# Side-chain swaps in a minibinder against arginyl-tRNA synthetase

The target is arginyl-tRNA synthetase from Enterobacteriaceae, in a sequence that may cover only one domain: MNIQALLSEKVSQAMIAAGAPADCEPQVRQSAKVQFGDYQANGMMAVAKKLGMAPRQLAEQVLTHLDLNGIASKVEIAGPGFINIFSRPGISGAARSAGAGFRSSGRHPTD

The starting design is a helical minibinder of 80 residues: SLRRLILAEASQLVSNVKMYLEDFEQEPDILRYFLKRIISSREDAREMMRRIGRREKTDDLERIDAELERYERIVRRRLQ

Predicted starting complex, target first:
């Protein structure tokens, strides 16, 4: 399992815990610009529309359920309710060593 | 490739701006967030077009830049 797939599963679970449908899409993608984290989850707007709530409000509730301990060094809400995820410096190396599906981590910015 | 990453991010940004403008109560700080992202994405597309030069066609980058320009004007108008 690569880190993007792991983050997608974690964000999806947190969105469901916050009230999202079971088939919600977290829309986790790699960020091209480091100031926006290593990954960004963009799925909160579509779900917030369905729930009749503000996207930032949903994102805040999602954060209360999002456990990225050991994976992310920082998680923050940006813009209309996007979640920026900053991976821990060693996570790509550790995951590659474990062989658990993070085969592409060698391209990731370090430190 | 960097070209594909730029195109993918720009396309996602256009989709997100469109959804926000159509479906939600618009707030100035969020509109300013989108404006900054649009300007940055346009800079990336134009820099990529400059690096490619005349070696390859750049129609995809031109189209996404034009779409971003359209949303840039809309967002700027909403902030007035």
């Amino acid at each position: 399992m690569n880190i993007q797939a792991l983050l997608s599963e974690k964000v999806s679970q947190a969105m469901i815990a916050a009230g999202a449908p079971a088939d919600c899409e977290p829309q986790v993608r790699q960020s091209a610009k480091v100031q926006f984290g290593d990954y960004q989850a963009n799925g909160m707007m579509a779900v917030a529309k369905k729930l009749g709530m503000a996207p930032r409000q949903l994102a805040e509730q999602v954060l209360t359920h999002l456990d990225l301990n050991g994976i992310a060094s920082k998680v923050e809400i940006a813009g209309p309710g996007f979640i920026n995820i900053f991976s821990r410096p060693g996570i790509s190396g550790a995951a590659r060593s474990a062989g658990a599906g993070f085969r592409s981590s060698g391209r990731h910015p370090t430190d | 490739s960097l070209r594909r990453l730029i195109l993918a991010e720009a396309s996602q940004l256009v989709s997100n701006v469109k959804m926000y403008l159509e479906d939600f109560e618009q707030e100035p700080d969020i509109l300013r967030y989108f404006l900054k992202r649009i300007i940055s994405s346009r800079e990336d597309a134009r820099e990529m077009m400059r690096r490619i030069g005349r070696r390859e066609k750049t129609d995809d980058l031109e189209r996404i830049d034009a779409e971003l320009e359209r949303y840039e004007r809309i967002v700027r108008r909403r902030l007035q």

At the site, target helices supply M45, A46, K49, P55 and R56, strands supply R29, A78 and F82, and loops supply A32, K33, F36, N42, G79 and P80. The binder meets this surface with its first two helices and the loop between them. All structures and binding effects described here are computed, and none is measured.

## Trial 1: N16Q/D29N/S40N

Given N16Q/D29N/S40N, predicted binding stays about level, and the starting design is retained. On helix 1, the longer Q16 still lies against target M45 and F82 and adds hydrogen bonds to target Q27 and the N42 backbone. On helix 2, N29 gives up the salt bridge to target R56, and N40 the hydrogen bond to target K33. The gains and losses may cancel.

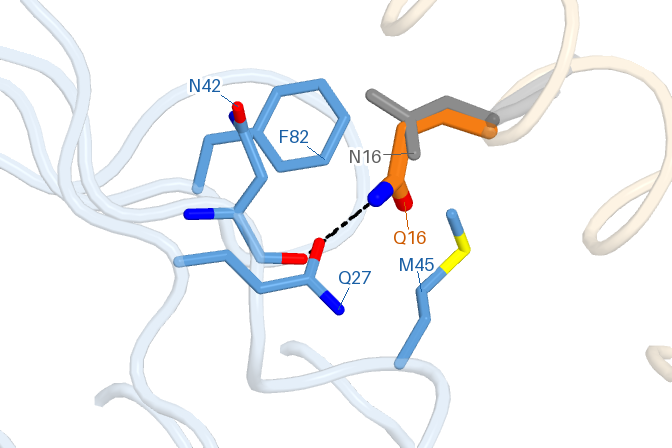
N16Q beside target Q27, N42, M45 and F82, with the old side chain gray, the new one orange and target residues blue. In every panel, a dashed line is a polar contact in that particular model; some don't hold up in repeat predictions, and the text doesn't count them.

## Trial 2: Q12E/I30R/Y33T

With Q12E/I30R/Y33T, the modelled hold on the target loosens sharply. The variant cannot be placed reliably, so only the old contacts offer clues. Binder Q12 hydrogen-bonds to target N42, I30 lies against target R56, G79 and P80, and Y33 covers target A78, G79, P80 and F82. Arginine may be repelled by target R56, and threonine offers far less surface than tyrosine.

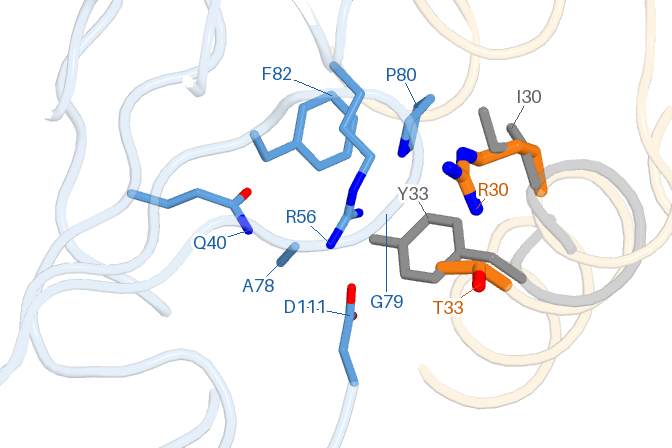
Y33T and I30R near target R56, A78, G79, P80 and F82.

## Trial 3: Y33H/R37W/S40E

The prediction is that Y33H/R37W/S40E greatly weakens binding, leaving the binder's position uncertain. All three positions face the target from helix 2, where Y33 covers the patch around target P80, R37 leans on target F36 and S40 bonds to target K33. Losing the tyrosine is a plausible cause shared with trial 2, although the bulky tryptophan could also interfere.

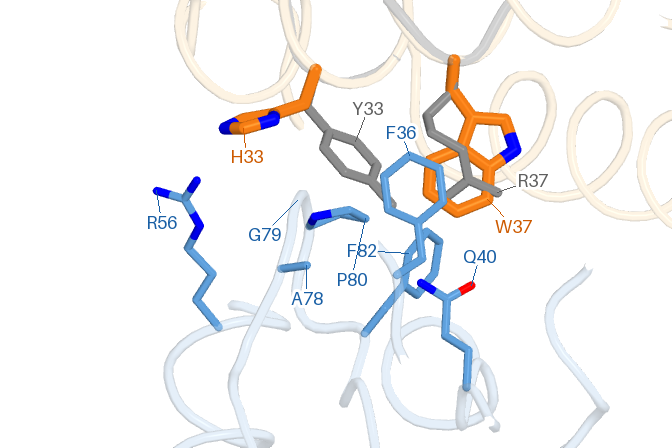
Y33H and R37W, laid onto the earlier design's pose, with target F36, Q40, A78, P80 and F82.

## Trial 4: E9K/F24L

Computed binding drops steeply with E9K/F24L, and no dependable complex emerges. In the starting design, E9 hydrogen-bonds to the backbone of target A32, while the binder's loop residue F24 sits among target M45, K49 and P55. Lysine brings positive charge near target K33, and leucine may fill the phenylalanine's space poorly. Either could contribute.

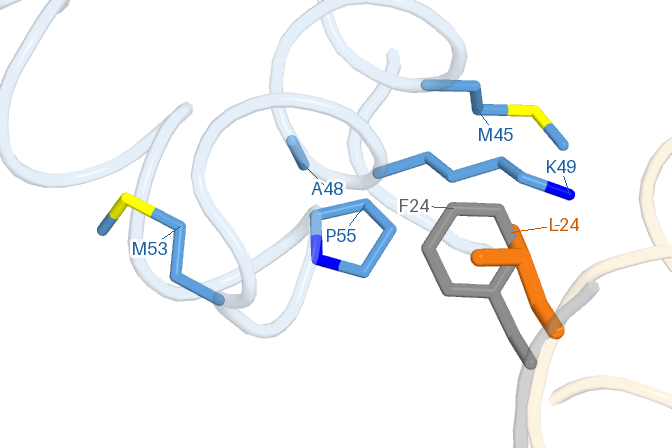
F24L among target M45, A48, K49, M53 and P55.

## Trial 5: F24L/E27T/F34H

With F24L/E27T/F34H, the binder's predicted hold becomes much looser. L24 reaches target M45 and P55 but no longer K49. H34 on helix 2 still meets target P80 and F82, though a polar ring probably suits these nonpolar partners less well. Binder position 27 makes no lasting contact before or after. Binder Y20 also loses target M45 and P80, suggesting a wider disturbance.

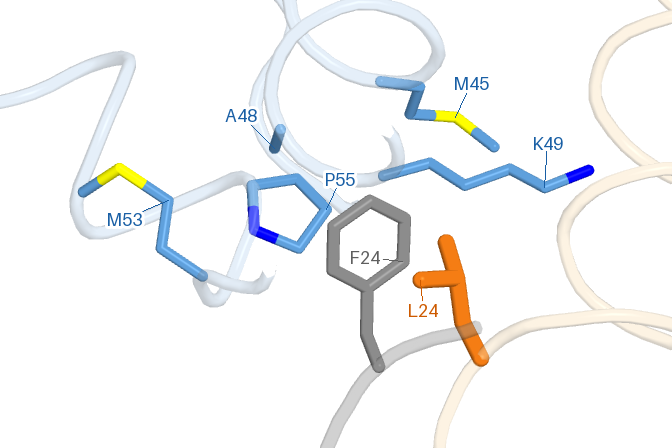
F24L shown with target M45, A48, K49, M53 and P55.

## Trial 6: F24Y/F34Y/R37A

F24Y/F34Y/R37A is expected to weaken binding. Y24 keeps the old ring's partners and adds hydrogen bonds to the backbone of target M45 and K49. However, Y34 loses target F82, A37 cannot reach target F36, and binder Y20 leaves target P80. The new hydrogen bonds apparently do not repay the lost packing.

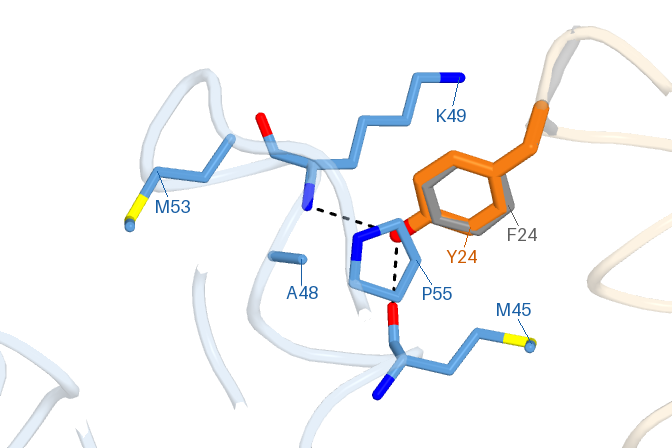
F24Y near target M45, A48, K49 and P55, with the old binder laid onto the new pose.

## Trial 7: Q12I/D23A

Given Q12I/D23A, modelled binding remains roughly level, and the swaps are not kept. Both helix 1 positions retain their neighbours, I12 against target R29 and A23 against target K49. The hydrogen bond to target N42 and the salt bridge to target K49 disappear, so these links may add little, perhaps because water competes for the same groups.

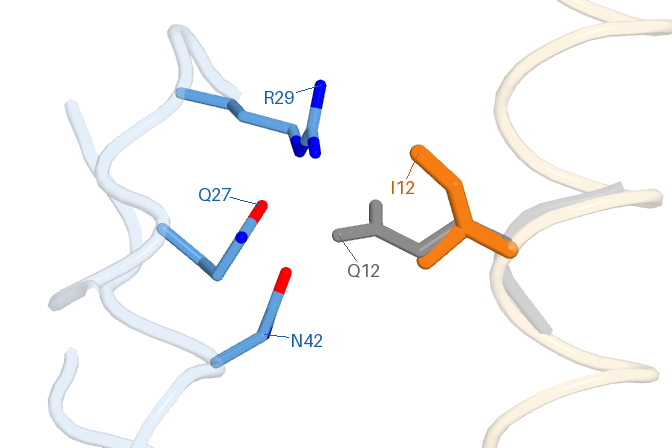
Q12I beside target Q27, R29 and N42.

## Trial 8: Y20Q/E27D/D29L

With Y20Q/E27D/D29L, the computed hold is essentially unchanged, so the starting design stands. Q20 only grazes target M45 and P80, where the tyrosine rested, and L29 cannot form the salt bridge to target R56. Binder D27 stays out of the interface. Binder F34 gains contact with target M45, which may partly make up for the missing ring.

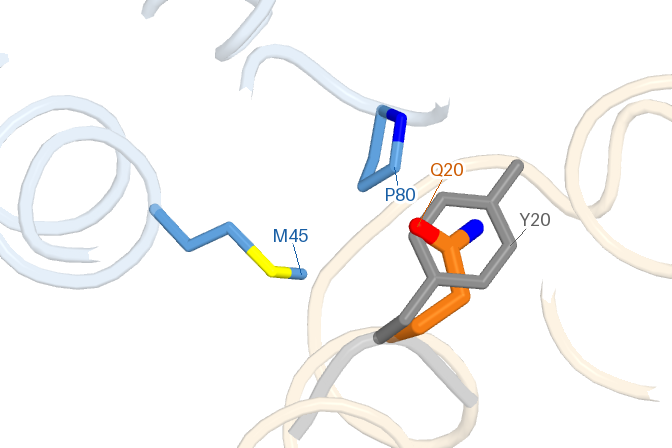
Y20Q beside target M45 and P80.

## Trial 9: N16A/E27R/F34R

N16A/E27R/F34R is predicted to weaken binding severely, with no trustworthy arrangement of the two chains. Alanine trims a side chain that touched target M45 and F82, while E27R reverses a charge outside the interface. F34R puts a charge where a ring met target P80 and F82. That burial would be costly, though this trial does not isolate it.

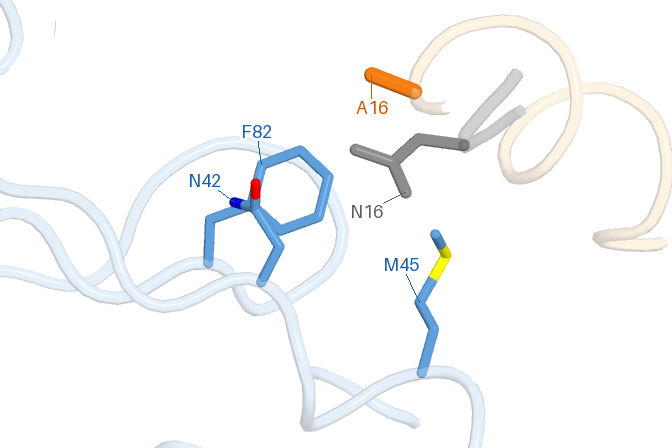
N16A, laid onto the earlier design's pose, with target N42, M45 and F82.

## Trial 10: E9D/N16S

Given E9D/N16S, predicted binding rises, and this variant becomes the best design so far. Both swaps shorten helix 1 side chains. D9 still touches target A32 but loses the backbone hydrogen bond, and S16 keeps target F82 but leaves M45. Binder Y20 also loses target P80. Since contacts are only lost, they do not explain the improvement.

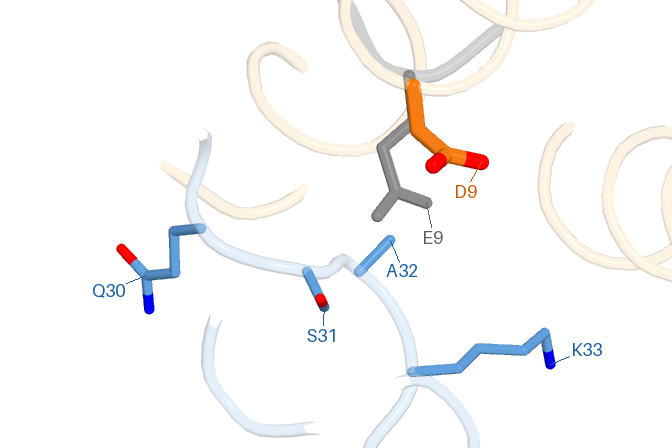
E9D beside target Q30, S31, A32 and K33.

## Trial 11: I30D/F34L/D44S

With I30D/F34L/D44S, the modelled hold tightens, and all three swaps are carried forward. D30 forms a salt bridge with target R56 while staying against G79 and P80. L34 preserves the nonpolar contact with target P80 and F82. Target K33 loses both its salt bridge to binder position 44 and its hydrogen bond to binder S40. The new charge pair is an attractive explanation, but its share cannot be separated from the other swaps.

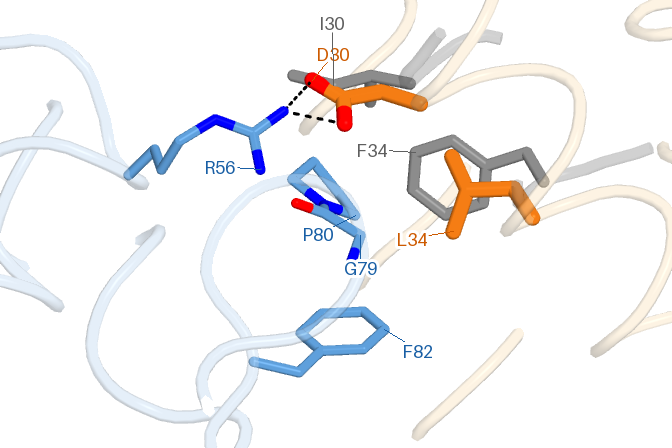
I30D and F34L with target R56, G79, P80 and F82.

## Trial 12: E27D/S40G/I74E

The prediction is that E27D/S40G/I74E strengthens binding, making this the best design so far. Neither binder position 27 nor position 74, on helix 3, engages the target before or after. G40 gives up the serine's contact with target F36 and only brushes K33. Binder E43 now forms a salt bridge with that lysine, so the benefit may be indirect.

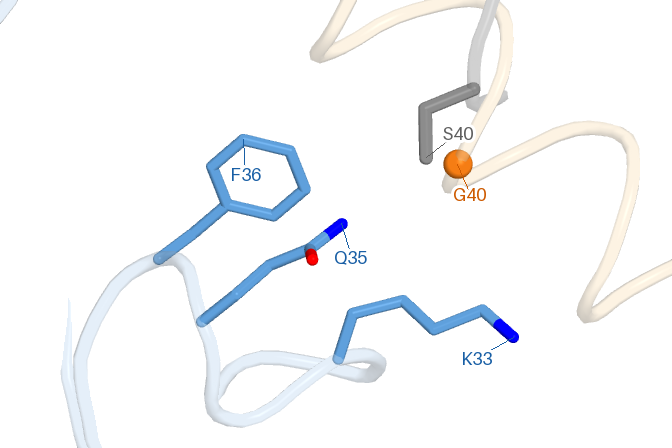
S40G near target K33, Q35 and F36.

## Trial 13: S15K/D23E

Computed binding stays about level with S15K/D23E, and neither swap is adopted. Binder position 15 has no regular partner as either serine or lysine. E23 reproduces the aspartate's salt bridge to target K49, whose flexible side chain can presumably accommodate either length of acid.

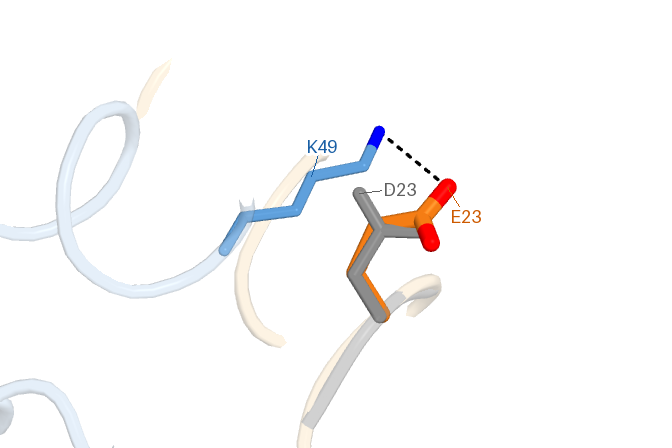
D23E beside target K49.

## Trial 14: Q12E/M19F

With Q12E/M19F, the predicted hold loosens. In the best design so far, Q12 hydrogen-bonds to target R29, N42 and the Q27 backbone. E12 exchanges these bonds for a salt bridge to target R29, probably because a carboxylate cannot donate hydrogen bonds as an amide does. F19 keeps target M45 and A46 and adds K49, while binder L5 loses target Q30 and A32. Either swap might unsettle helix 1, and since Q12I was tolerated earlier, lost hydrogen bonds may not be the whole cause.

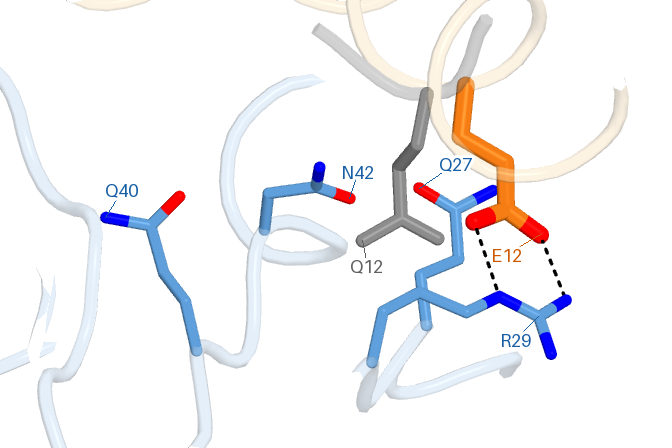
Q12E among target Q27, R29, Q40 and N42.

## Trial 15: D23E/I39R/R50A

D23E/I39R/R50A is expected to leave binding much the same, and the swaps are set aside. E23 again pairs with target K49. Positions 39 and 50 on binder helix 2 make no persistent contact in either form, which probably explains why changing their charges matters little.

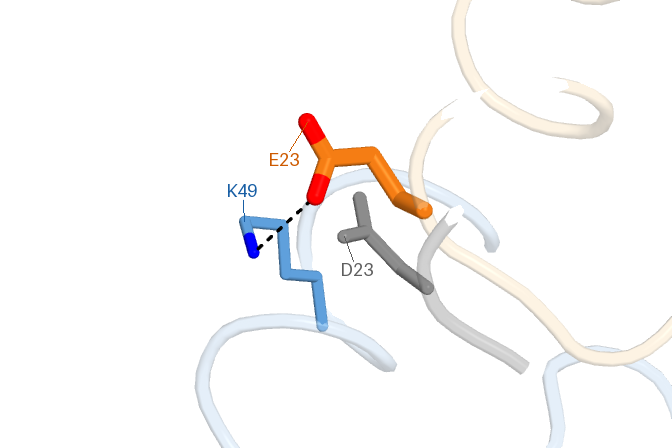
D23E shown with target K49.

## Trial 16: L2V/F24Y/D30R

Given L2V/F24Y/D30R, modelled binding falls sharply, and the binder has no well-defined placement. Beforehand, L2 lies outside the interface, F24 nestles among target M45, A48, K49 and P55, and D30 pairs with target R56. Arginine would turn that attraction into repulsion, consistent with trial 2, although F24Y also appeared in an earlier setback.

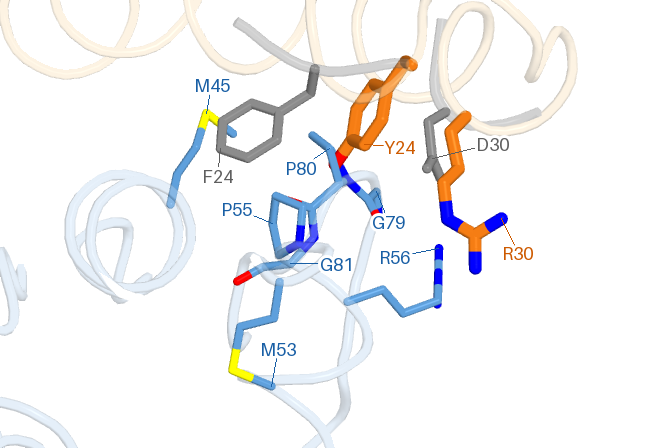
F24Y and D30R, laid onto the earlier design's pose, with target M45, P55, R56, G79 and P80.

## The final design and what the predictions favor

The best design overall comes from trial 12 and carries E9D/N16S/E27D/I30D/F34L/S40G/D44S/I74E. It is predicted to bind far better than the start, through a confidently modelled interface.

Its sequence is: SLRRLILADASQLVSSVKMYLEDFEQDPDDLRYLLKRIIGSRESAREMMRRIGRREKTDDLERIDAELERYEREVRRRLQ

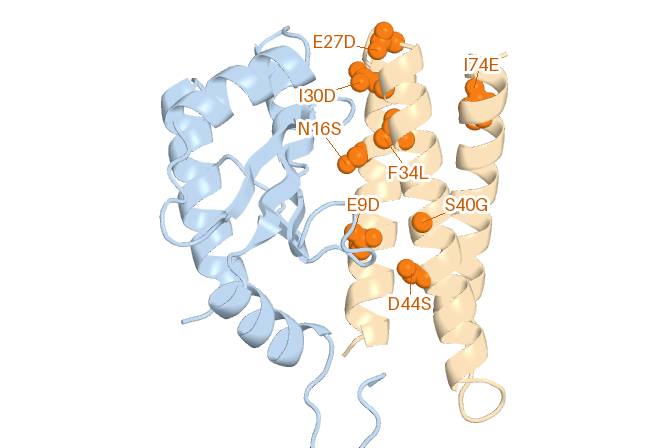
The final complex, with the target pale blue, the binder pale orange and side chains that differ from the start as orange spheres.

The predictions favor a nonpolar centre over target M45, P55, P80 and F82, supplied by binder M19, Y20, F24, Y33 and L34. Phenylalanine at 24, tyrosine at 33 and leucine or phenylalanine at 34 look most important, since every departure accompanies weaker predicted binding. Position 20 is more forgiving, and a small serine serves at 16.

Around this centre, the predictions favor acids facing the target's basic residues: binder D30 with target R56, binder E43 with target K33 and, less critically, either acid at binder position 23 with target K49. Glutamine at binder position 12 suits the polar patch of target Q27, R29 and N42, although isoleucine is tolerated.

In the binder, they disfavor arginine at 30, polar or charged groups at 34, smaller residues at 33, leucine or tyrosine at 24, and glutamate at 12. Because every trial combines swaps, each of these preferences remains an inference.